# Designing an antibody Fv against a Lar-family protein

The target was a restriction alleviation protein of the Lar family. The site lay mainly on its β-strands and adjoining loops, with a helix at one edge.

Target sequence: MKLPVCPDCGLPPEFHWKNYTFGSCSGSLKCPNEHYRVQHSYWAGGKNKARHALEQKWAEAVNKIEVKNG

The binder was a 227-residue antibody Fv, numbered sequentially along each chain.

Starting design: VH: EVQLQQSGAELVKPGASVKLSCTSSGFTIDDPLIQWVKQRPEEGLEWIGRIFTESRSTKYDPKFQGKATITVDTSSNTAYLQLNSLTSEDTALYYCTRLDLIDGIIFNYWGQGTLVTVSA VL: DIQMTQSPASLSASVGETVTITCRASGNIGTDLSWFQQKQGKSPQLLVYSASTLADGVPSRFSGSGSGTQYSLKINSLQPEDFGTYYCQHNKNVPYTFGGGTKLEIK

Modelled complex:
Amino acid sequence: MKLPVCPDCGLPPEFHWKNYTFGSCSGSLKCPNEHYRVQHSYWAGGKNKARHALEQKWAEAVNKIEVKNG
Amino acid sequence: EVQLQQSGAELVKPGASVKLSCTSSGFTIDDPLIQWVKQRPEEGLEWIGRIFTESRSTKYDPKFQGKATITVDTSSNTAYLQLNSLTSEDTALYYCTRLDLIDGIIFNYWGQGTLVTVSA
Amino acid sequence: DIQMTQSPASLSASVGETVTITCRASGNIGTDLSWFQQKQGKSPQLLVYSASTLADGVPSRFSGSGSGTQYSLKINSLQPEDFGTYYCQHNKNVPYTFGGGTKLEIK
């Protein structure tokens, strides 16, 4: 699924991943200029599901912004 | 309110196996981390192992490899600890504990413990 | 495997005092350290995770600190309900080993 670009700068969002305690992890999806950001927490080994959740959150966030601005 | 209800006390003979259960009720999440902890009488806590519920990924302390097996049944919100080839060293209170990960925040719950007594 | 050395093994203190319990890890665990409280006859309860993050519902008189290999749990203004046994546990990588415990007695 092709992700919508940042409504402010037109750039595609980028994934960032970080590991925490007990094998917990965080992913985020944000534009390079950090106008908008979504995040999702998951347990180690769940990265593929987290990626799909972030893509969905990003698309929903962009849609909400475009509806508000429309 | 989350509660972990563990199965009742066990009195077993050396060499036998036992399967303990831990059932979650209350607030439900789809991917809790379940851990099992051993506590011998008047002694400290000893980590046995953990299971990530969605992936079924298990890890154990080497001391319990072959001794302990952790499984889950997500349809009944129940985790299990099976202990094999029981000896007197296995006489202990066994806790299940659950970690929920919600927006980067960890919430922790413990069962009441199940006493296993291994007696000749 | 990383071993946790907890001290002191026991401690007596009066209501209103400030106490500090320490743990040392045999290898670098960063901030992947938790503290638990176990009152007599009860299940353990999480107090602190990630070295310094208070768990939900834990009174602010509890605080955790440290990184690397040295960690402390501080209890300010000790209350009667604080007596029990305290355990540290590292959560860096499996096995998630516990310290030997510190029994806190109120006098």
């Amino acid at each position: 699924m092709k992700l919508p670009v940042c409504p402010d700068c037109g750039l595609p969002p980028e994934f960032h991943w970080k590991n925490y305690t007990f094998g917990s992890c965080s992913g985020s999806l944000k534009c390079p200029n950090e106008h908008y950001r979504v995040q999702h927490s998951y347990w180690a080994g769940g990265k593929n599901k987290a990626r799909h959740a972030l893509e969905q959150k990003w698309a929903e966030a962009v849609n909400k912004i475009e509806v508000k601005n429309g | 309110e989350v509660q972990l209800q563990q199965s009742g006390a066990e009195l077993v003979k050396p060499g036998a196996s036992v399967k303990l259960s831990c059932t979650s009720s209350g607030f439900t999440i789809d991917d809790p981390l379940i851990q099992w902890v051993k506590q011998r009488p008047e002694e400290g806590l000893e980590w046995i192992g953990r299971i990530f519920t969605e992936s079924r990924s298990t890890k154990y302390d080497p001391k319990f490899q072959g001794k302990a097996t952790i499984t889950v049944d997500t349809s009944s919100n129940t985790a299990y600890l099976q202990l094999n080839s029981l000896t007197s060293e296995d006489t202990a209170l066994y806790y299940c504990t659950r970690l929920d990960l919600i927006d980067g925040i960890i919430f922790n719950y413990w069962g009441q413990g199940t006493l296993v007594t291994v007696s000749a | 495997d990383i071993q946790m050395t907890q001290s002191p093994a026991s401690l007596s203190a009066s209501v209103g005092e400030t106490v500090t319990i320490t743990c040392r890890a045999s290898g670098n665990i960063g901030t992947d350290l938790s503290w638990f409280q176990q009152k007599q006859g009860k299940s353990p309860q999480l107090l602190v995770y990630s070295a310094s993050t208070l768990a939900d519902g834990v009174p602010s008189r509890f605080s955790g600190s440290g990184s690397g290999t040295q960690y402390s749990l501080k209890i300010n203004s000790l209350q009667p309900e604080d007596f029990g046994t305290y355990y540290c546990q590292h959560n860096k990588n499996v096995p998630y080993t516990f310290g030997g415990g510190t029994k806190l007695e109120i006098k």

Every structure and binding outcome described here was computed, and none was measured.

In the starting model, heavy-chain D31, L33, F52, L99 and L101 gathered around target W43. Target F22 lay against heavy-chain L99 and light-chain S34, N91 and Y96. Light-chain D32 hydrogen-bonded to target T21, and heavy-chain E54 formed a salt bridge with target K49. Each trial was compared with the parent sequence, meaning the best design up to that point.

## Trial 1. Heavy-chain L101N

The heavy-chain mutation L101N, in CDR-H3, caused a large fall in predicted affinity. The leucine had rested against target S24, S41, Y42 and W43. Asparagine is similar in size but polar, and is costly to bury unless its amide finds partners. The variant had no reliable modelled binding position, so the cause remained uncertain. The starting design stayed as the parent sequence.

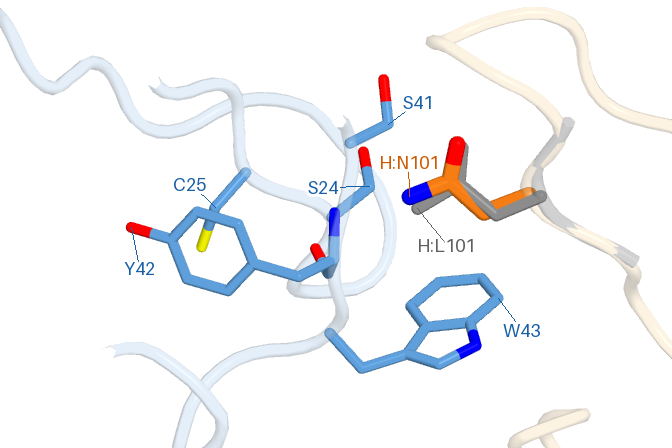
Heavy-chain L101N laid onto the earlier design's pose near target S24, S41, Y42 and W43, with the old side chain gray, the new one orange and target residues blue. Each close-up shows one of several predicted models, with close polar atoms joined by dashes; the discussion ignores those that don't recur across predictions.

## Trial 2. Heavy-chain L101A

With heavy-chain L101A, predicted affinity was essentially unchanged. Of the leucine's partners, alanine reached only target W43. Nearby, heavy-chain D103 gained hydrogen bonds to target S26 and S41, replacing heavy-chain G104 at the latter, and heavy-chain L33 reached target F22. These adjustments may have offset the lost packing. The mutation was not kept.

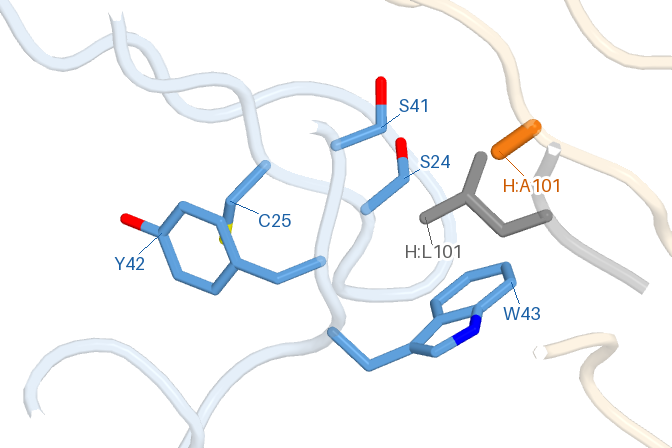
Heavy-chain L101A beside target S24, S41, Y42 and W43.

## Trial 3. Heavy-chain L101K

Predicted affinity fell sharply with heavy-chain L101K, which was discarded. No dependable complex emerged from the modelling. The target residues around the original leucine offered no acidic partner, so a long, positively charged side chain was plausibly hard to accommodate.

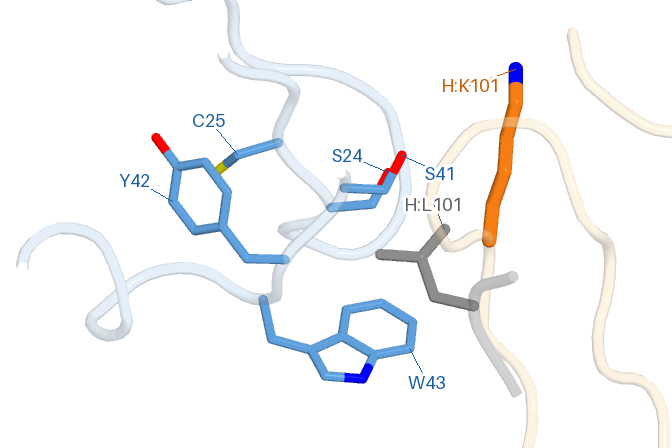
Heavy-chain L101K laid onto the earlier design's pose near target S24, S41, Y42 and W43.

## Trial 4. Heavy-chain L33R and L99I

Together, heavy-chain L33R in CDR-H1 and L99I in CDR-H3 decreased predicted affinity greatly. Both leucines had contacted target W43, and heavy-chain L99 had also met target F22. Arginine brought charge to this aromatic patch, while isoleucine moved a branch closer to the backbone. Either could have disrupted the fit, but the variant's placement was too uncertain to show how. Both leucines were retained.

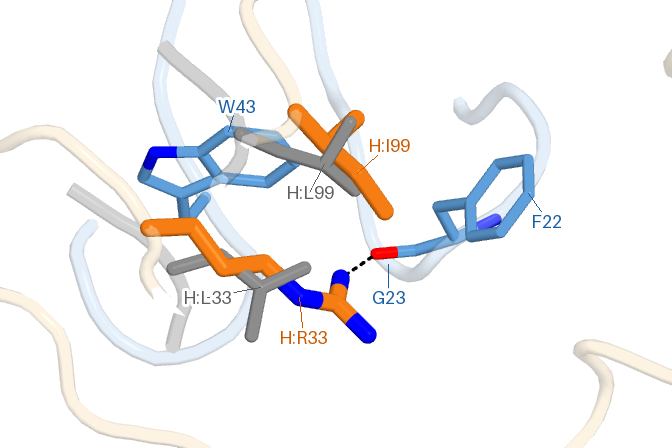
Heavy-chain L33R and L99I near target F22, G23 and W43.

## Trial 5. Heavy-chain I106L

Predicted affinity rose with heavy-chain I106L, in CDR-H3. Isoleucine had only grazed target T21 and F22, whereas leucine settled against both F22 and W43. Moving the branch outward apparently suited the two rings, although light-chain Y96 lost its hydrogen bond to the target F22 backbone. This variant became the parent sequence.

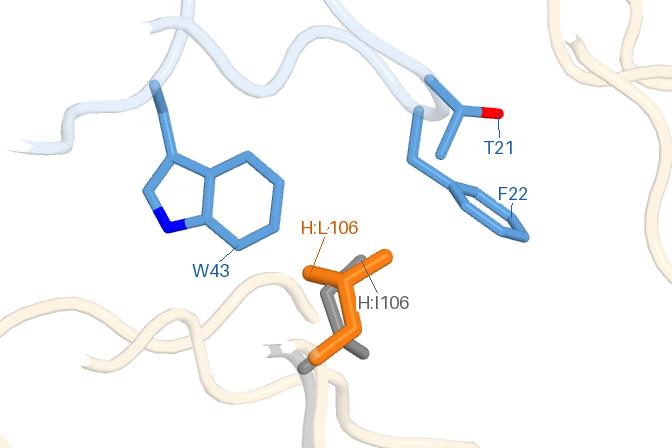
Heavy-chain I106L with target T21, F22 and W43.

## Trial 6. Heavy-chain L101N with L106 in place

On the new parent sequence, heavy-chain L101N produced a large decrease in predicted affinity. Asparagine kept the leucine's contacts with target S24 and W43, gave up packing on S41 and Y42, and hydrogen-bonded to the backbone at C25 and Y42. Heavy-chain D103 gained bonds to target S26 and S41, while heavy-chain G104 lost its bond to S41 and light-chain N91 lost its backbone pairing with target F22. New hydrogen bonds were evidently not enough, and the mutation was set aside.

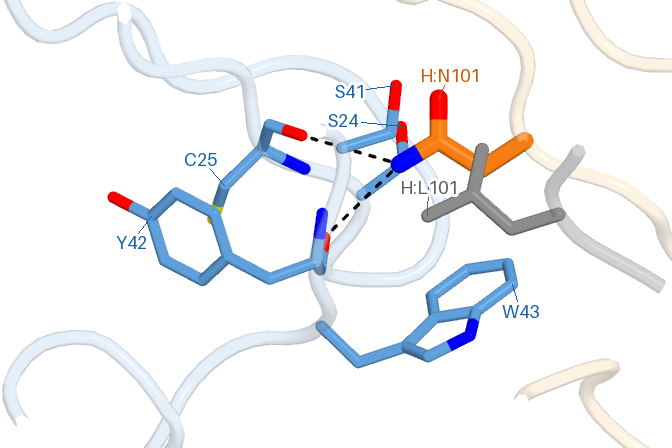
Heavy-chain L101N among target S24, C25, Y42 and W43.

## Trial 7. Heavy-chain L101N and I102S

Combining heavy-chain L101N with the adjacent I102S increased predicted affinity. The asparagine made the same contacts as in trial 6, and heavy-chain D103 again bonded to target S26 and S41, now also resting against Q39. At heavy-chain position 102, isoleucine had lacked a consistent partner, and serine merely brushed target S41.

Comparison with trial 6 showed that I102S made the difference when N101 was present, though it was never tested alone. The contacts hardly explained the reversal; a smaller, unbranched neighbour may have let the loop settle more easily. Both mutations were carried forward.

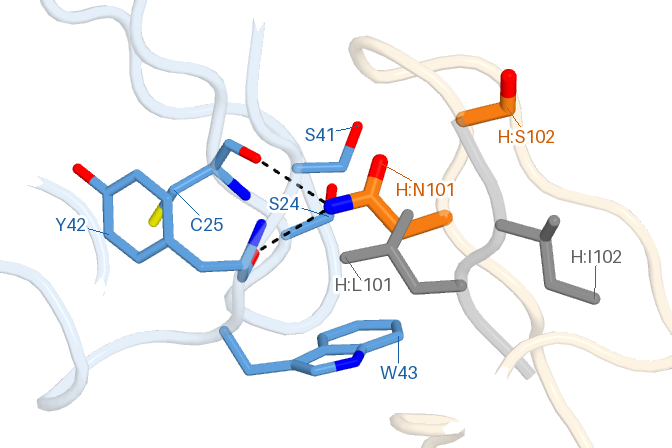
Heavy-chain L101N and I102S near target S24, C25, S41, Y42 and W43.

## Trial 8. Heavy-chain L106F and light-chain Y96R

A steep fall in predicted affinity followed heavy-chain L106F with light-chain Y96R, in CDR-L3. Both original residues had contacted target F22. Phenylalanine spread across target Y20, T21, F22 and S24, while arginine stayed against F22 and bonded to its backbone. However, heavy-chain N101 lost its bond to target Y42, and light-chain N91 its bond to target T21. Added bulk or charge beside F22 could have been responsible. Neither mutation was kept.

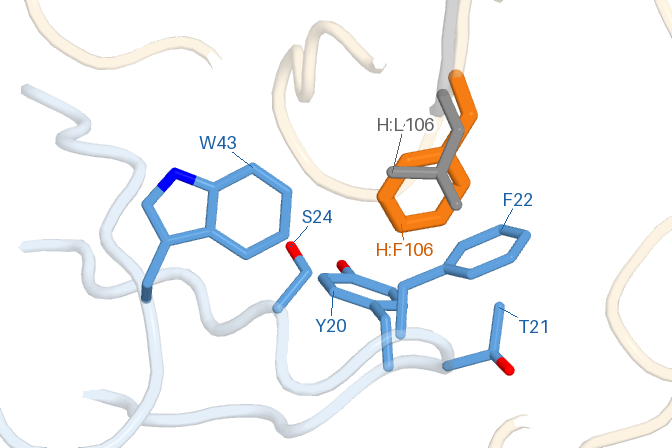
Heavy-chain L106F with target Y20, T21, F22, S24 and W43.

## Trial 9. Light-chain Y49L

The light-chain framework mutation Y49L left predicted affinity about level. Tyrosine had scarcely reached target T21, and leucine instead leaned on target F22. That ring already had several partners, so another may have added little. The parent sequence was retained.

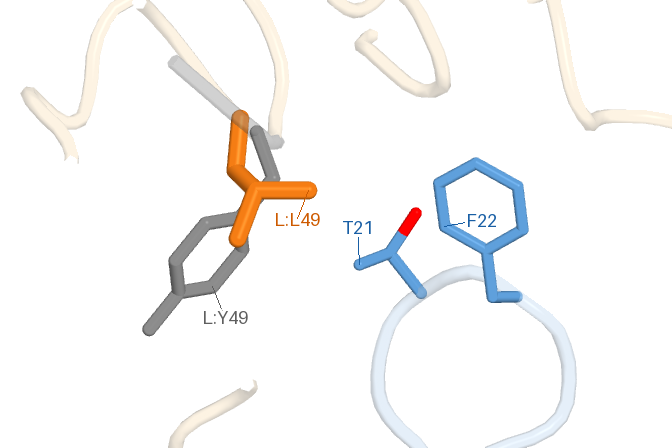
Light-chain Y49L beside target T21 and F22.

## Trial 10. Heavy-chain P32S

Heavy-chain P32S, in CDR-H1, gave a rise in predicted affinity. Proline and serine each made only marginal contact with target W43, and heavy-chain L106 drew back from target F22, so the contacts did not account for the gain. Removing proline's backbone constraint may have helped the flanking heavy-chain D31 and L33 sit against W43. The mutation joined the parent sequence.

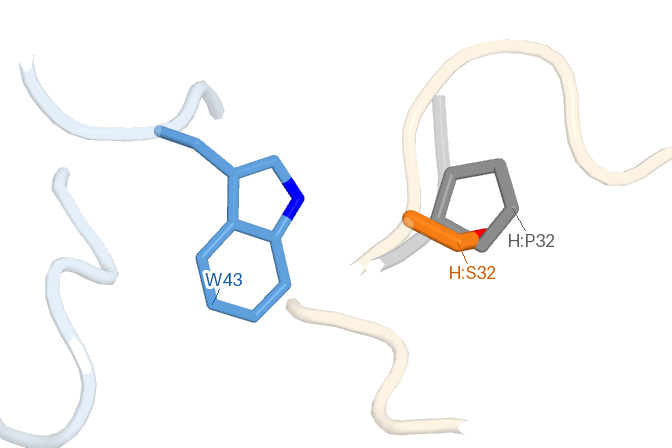
Heavy-chain P32S near target W43.

## Trial 11. Heavy-chain L99Y and D103Y

Predicted affinity decreased with heavy-chain L99Y and D103Y. Tyrosine at position 99 contacted target F22 and W43, as leucine had. Tyrosine at 103 lay along target Q39, H40 and S41 and made backbone hydrogen bonds with Y20 and S41, but lacked the aspartate's bond to S26 and salt bridge with R37. Losing those interactions was a plausible cause, as was crowding at position 99. The pair was dropped.

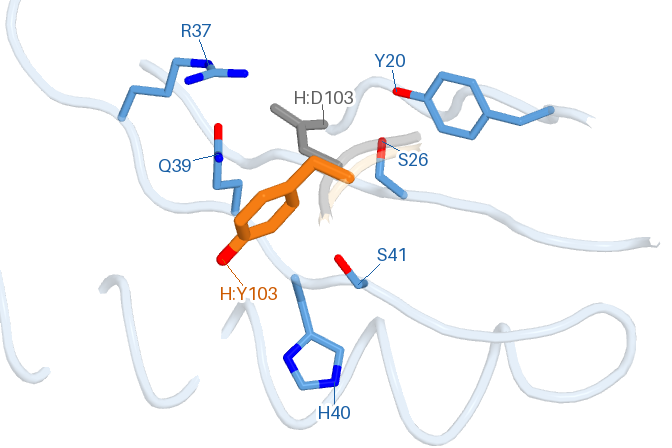
Heavy-chain D103Y with target Y20, S26, R37, Q39, H40 and S41.

## Trial 12. Heavy-chain G104S and light-chain D32L

Pairing heavy-chain G104S with light-chain D32L, in CDR-L1, made predicted affinity fall markedly. Serine pressed against target Y20, which glycine had only skimmed, and neighbouring heavy-chain D103 lost its bond to target S26. Leucine contacted target T21 but could not reproduce the aspartate's hydrogen bond. Polar interactions had thus given way to packing in two places, and either exchange might have been costly. The parent sequence stood.

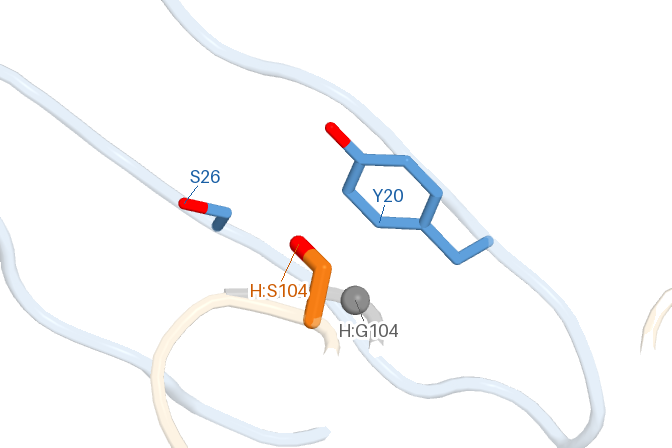
Heavy-chain G104S near target Y20 and S26.

## Trial 13. Light-chain Y49Q

Light-chain Y49Q had no appreciable effect on predicted affinity and was not adopted. Like tyrosine, glutamine stayed at the fringe of target T21. Packing around target T21 and F22 grew elsewhere, while light-chain N91 lost a bond to the F22 backbone. Together with trial 9, this suggested a tolerant position.

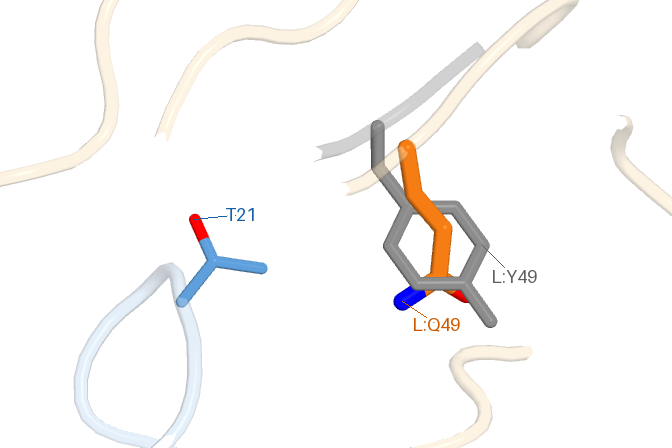
Light-chain Y49Q beside target T21.

## Trial 14. Heavy-chain N101S and L106F

With heavy-chain N101S and L106F, predicted affinity decreased steeply. Serine bonded to target S24 and still met W43, but lacked the asparagine's bonds to the C25 and Y42 backbone. Phenylalanine lay firmly against target T21, F22 and S24, where leucine had been loose, while light-chain S34 and Q89 lost contact with F22. As in trial 8, the larger ring may have disturbed its neighbours, although neither trial isolated it. Both mutations were discarded.

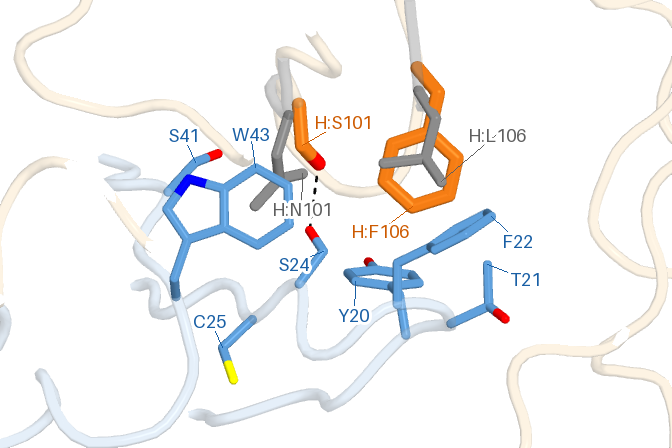
Heavy-chain N101S and L106F with target T21, F22, S24, C25 and W43.

## Trial 15. Heavy-chain L33M

Predicted affinity held steady with heavy-chain L33M. Methionine preserved the leucine's contacts with target F22 and W43, consistent with either nonpolar side chain serving here. Heavy-chain F52 also reached target A44, without evident benefit. The parent sequence was unchanged.

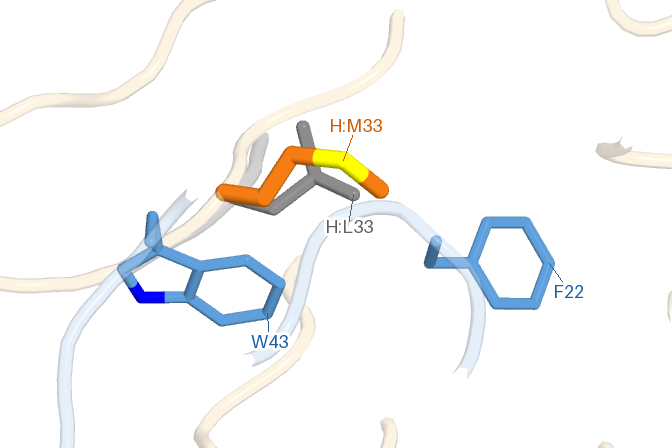
Heavy-chain L33M against target F22 and W43.

## The final design and what the target wants

The best design came from trial 10 and carried heavy-chain P32S, L101N, I102S and I106L, with the light chain unaltered. Its interface was modelled with confidence, and its predicted affinity was far above that of the starting design.

Final design: VH: EVQLQQSGAELVKPGASVKLSCTSSGFTIDDSLIQWVKQRPEEGLEWIGRIFTESRSTKYDPKFQGKATITVDTSSNTAYLQLNSLTSEDTALYYCTRLDNSDGILFNYWGQGTLVTVSA VL: DIQMTQSPASLSASVGETVTITCRASGNIGTDLSWFQQKQGKSPQLLVYSASTLADGVPSRFSGSGSGTQYSLKINSLQPEDFGTYYCQHNKNVPYTFGGGTKLEIK

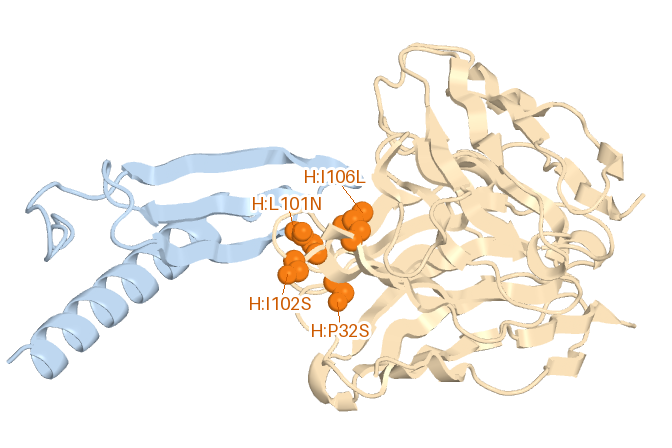
The whole final complex, with the target pale blue, the binder pale orange and side chains that differ from the start as orange spheres.

The predictions favored nonpolar, moderately sized side chains around target F22 and W43: leucine or methionine at heavy-chain 33, and leucine at 99 and 106. Heavy-chain F52 and the D31 backbone also held W43, while light-chain S34, Q89, N91 and Y96 surrounded F22.

Along the target strands, the predictions favored short polar side chains. Heavy-chain N101 bonded to the target C25 and Y42 backbone, but was beneficial only alongside heavy-chain S102. Heavy-chain D103 engaged target S26, R37, Q39 and S41, and light-chain D32 and N91 bonded to target T21. Serine was preferred to proline at heavy-chain 32, whereas light-chain 49 mattered little.

The predictions argued against lysine at heavy-chain 101, or asparagine there next to I102. Less certainly, because these mutations came in pairs, they discouraged arginine or additional aromatic bulk beside target F22 and W43, and replacement of heavy-chain D103, heavy-chain G104 or light-chain D32. More extensive contact alone was a poor guide to predicted affinity.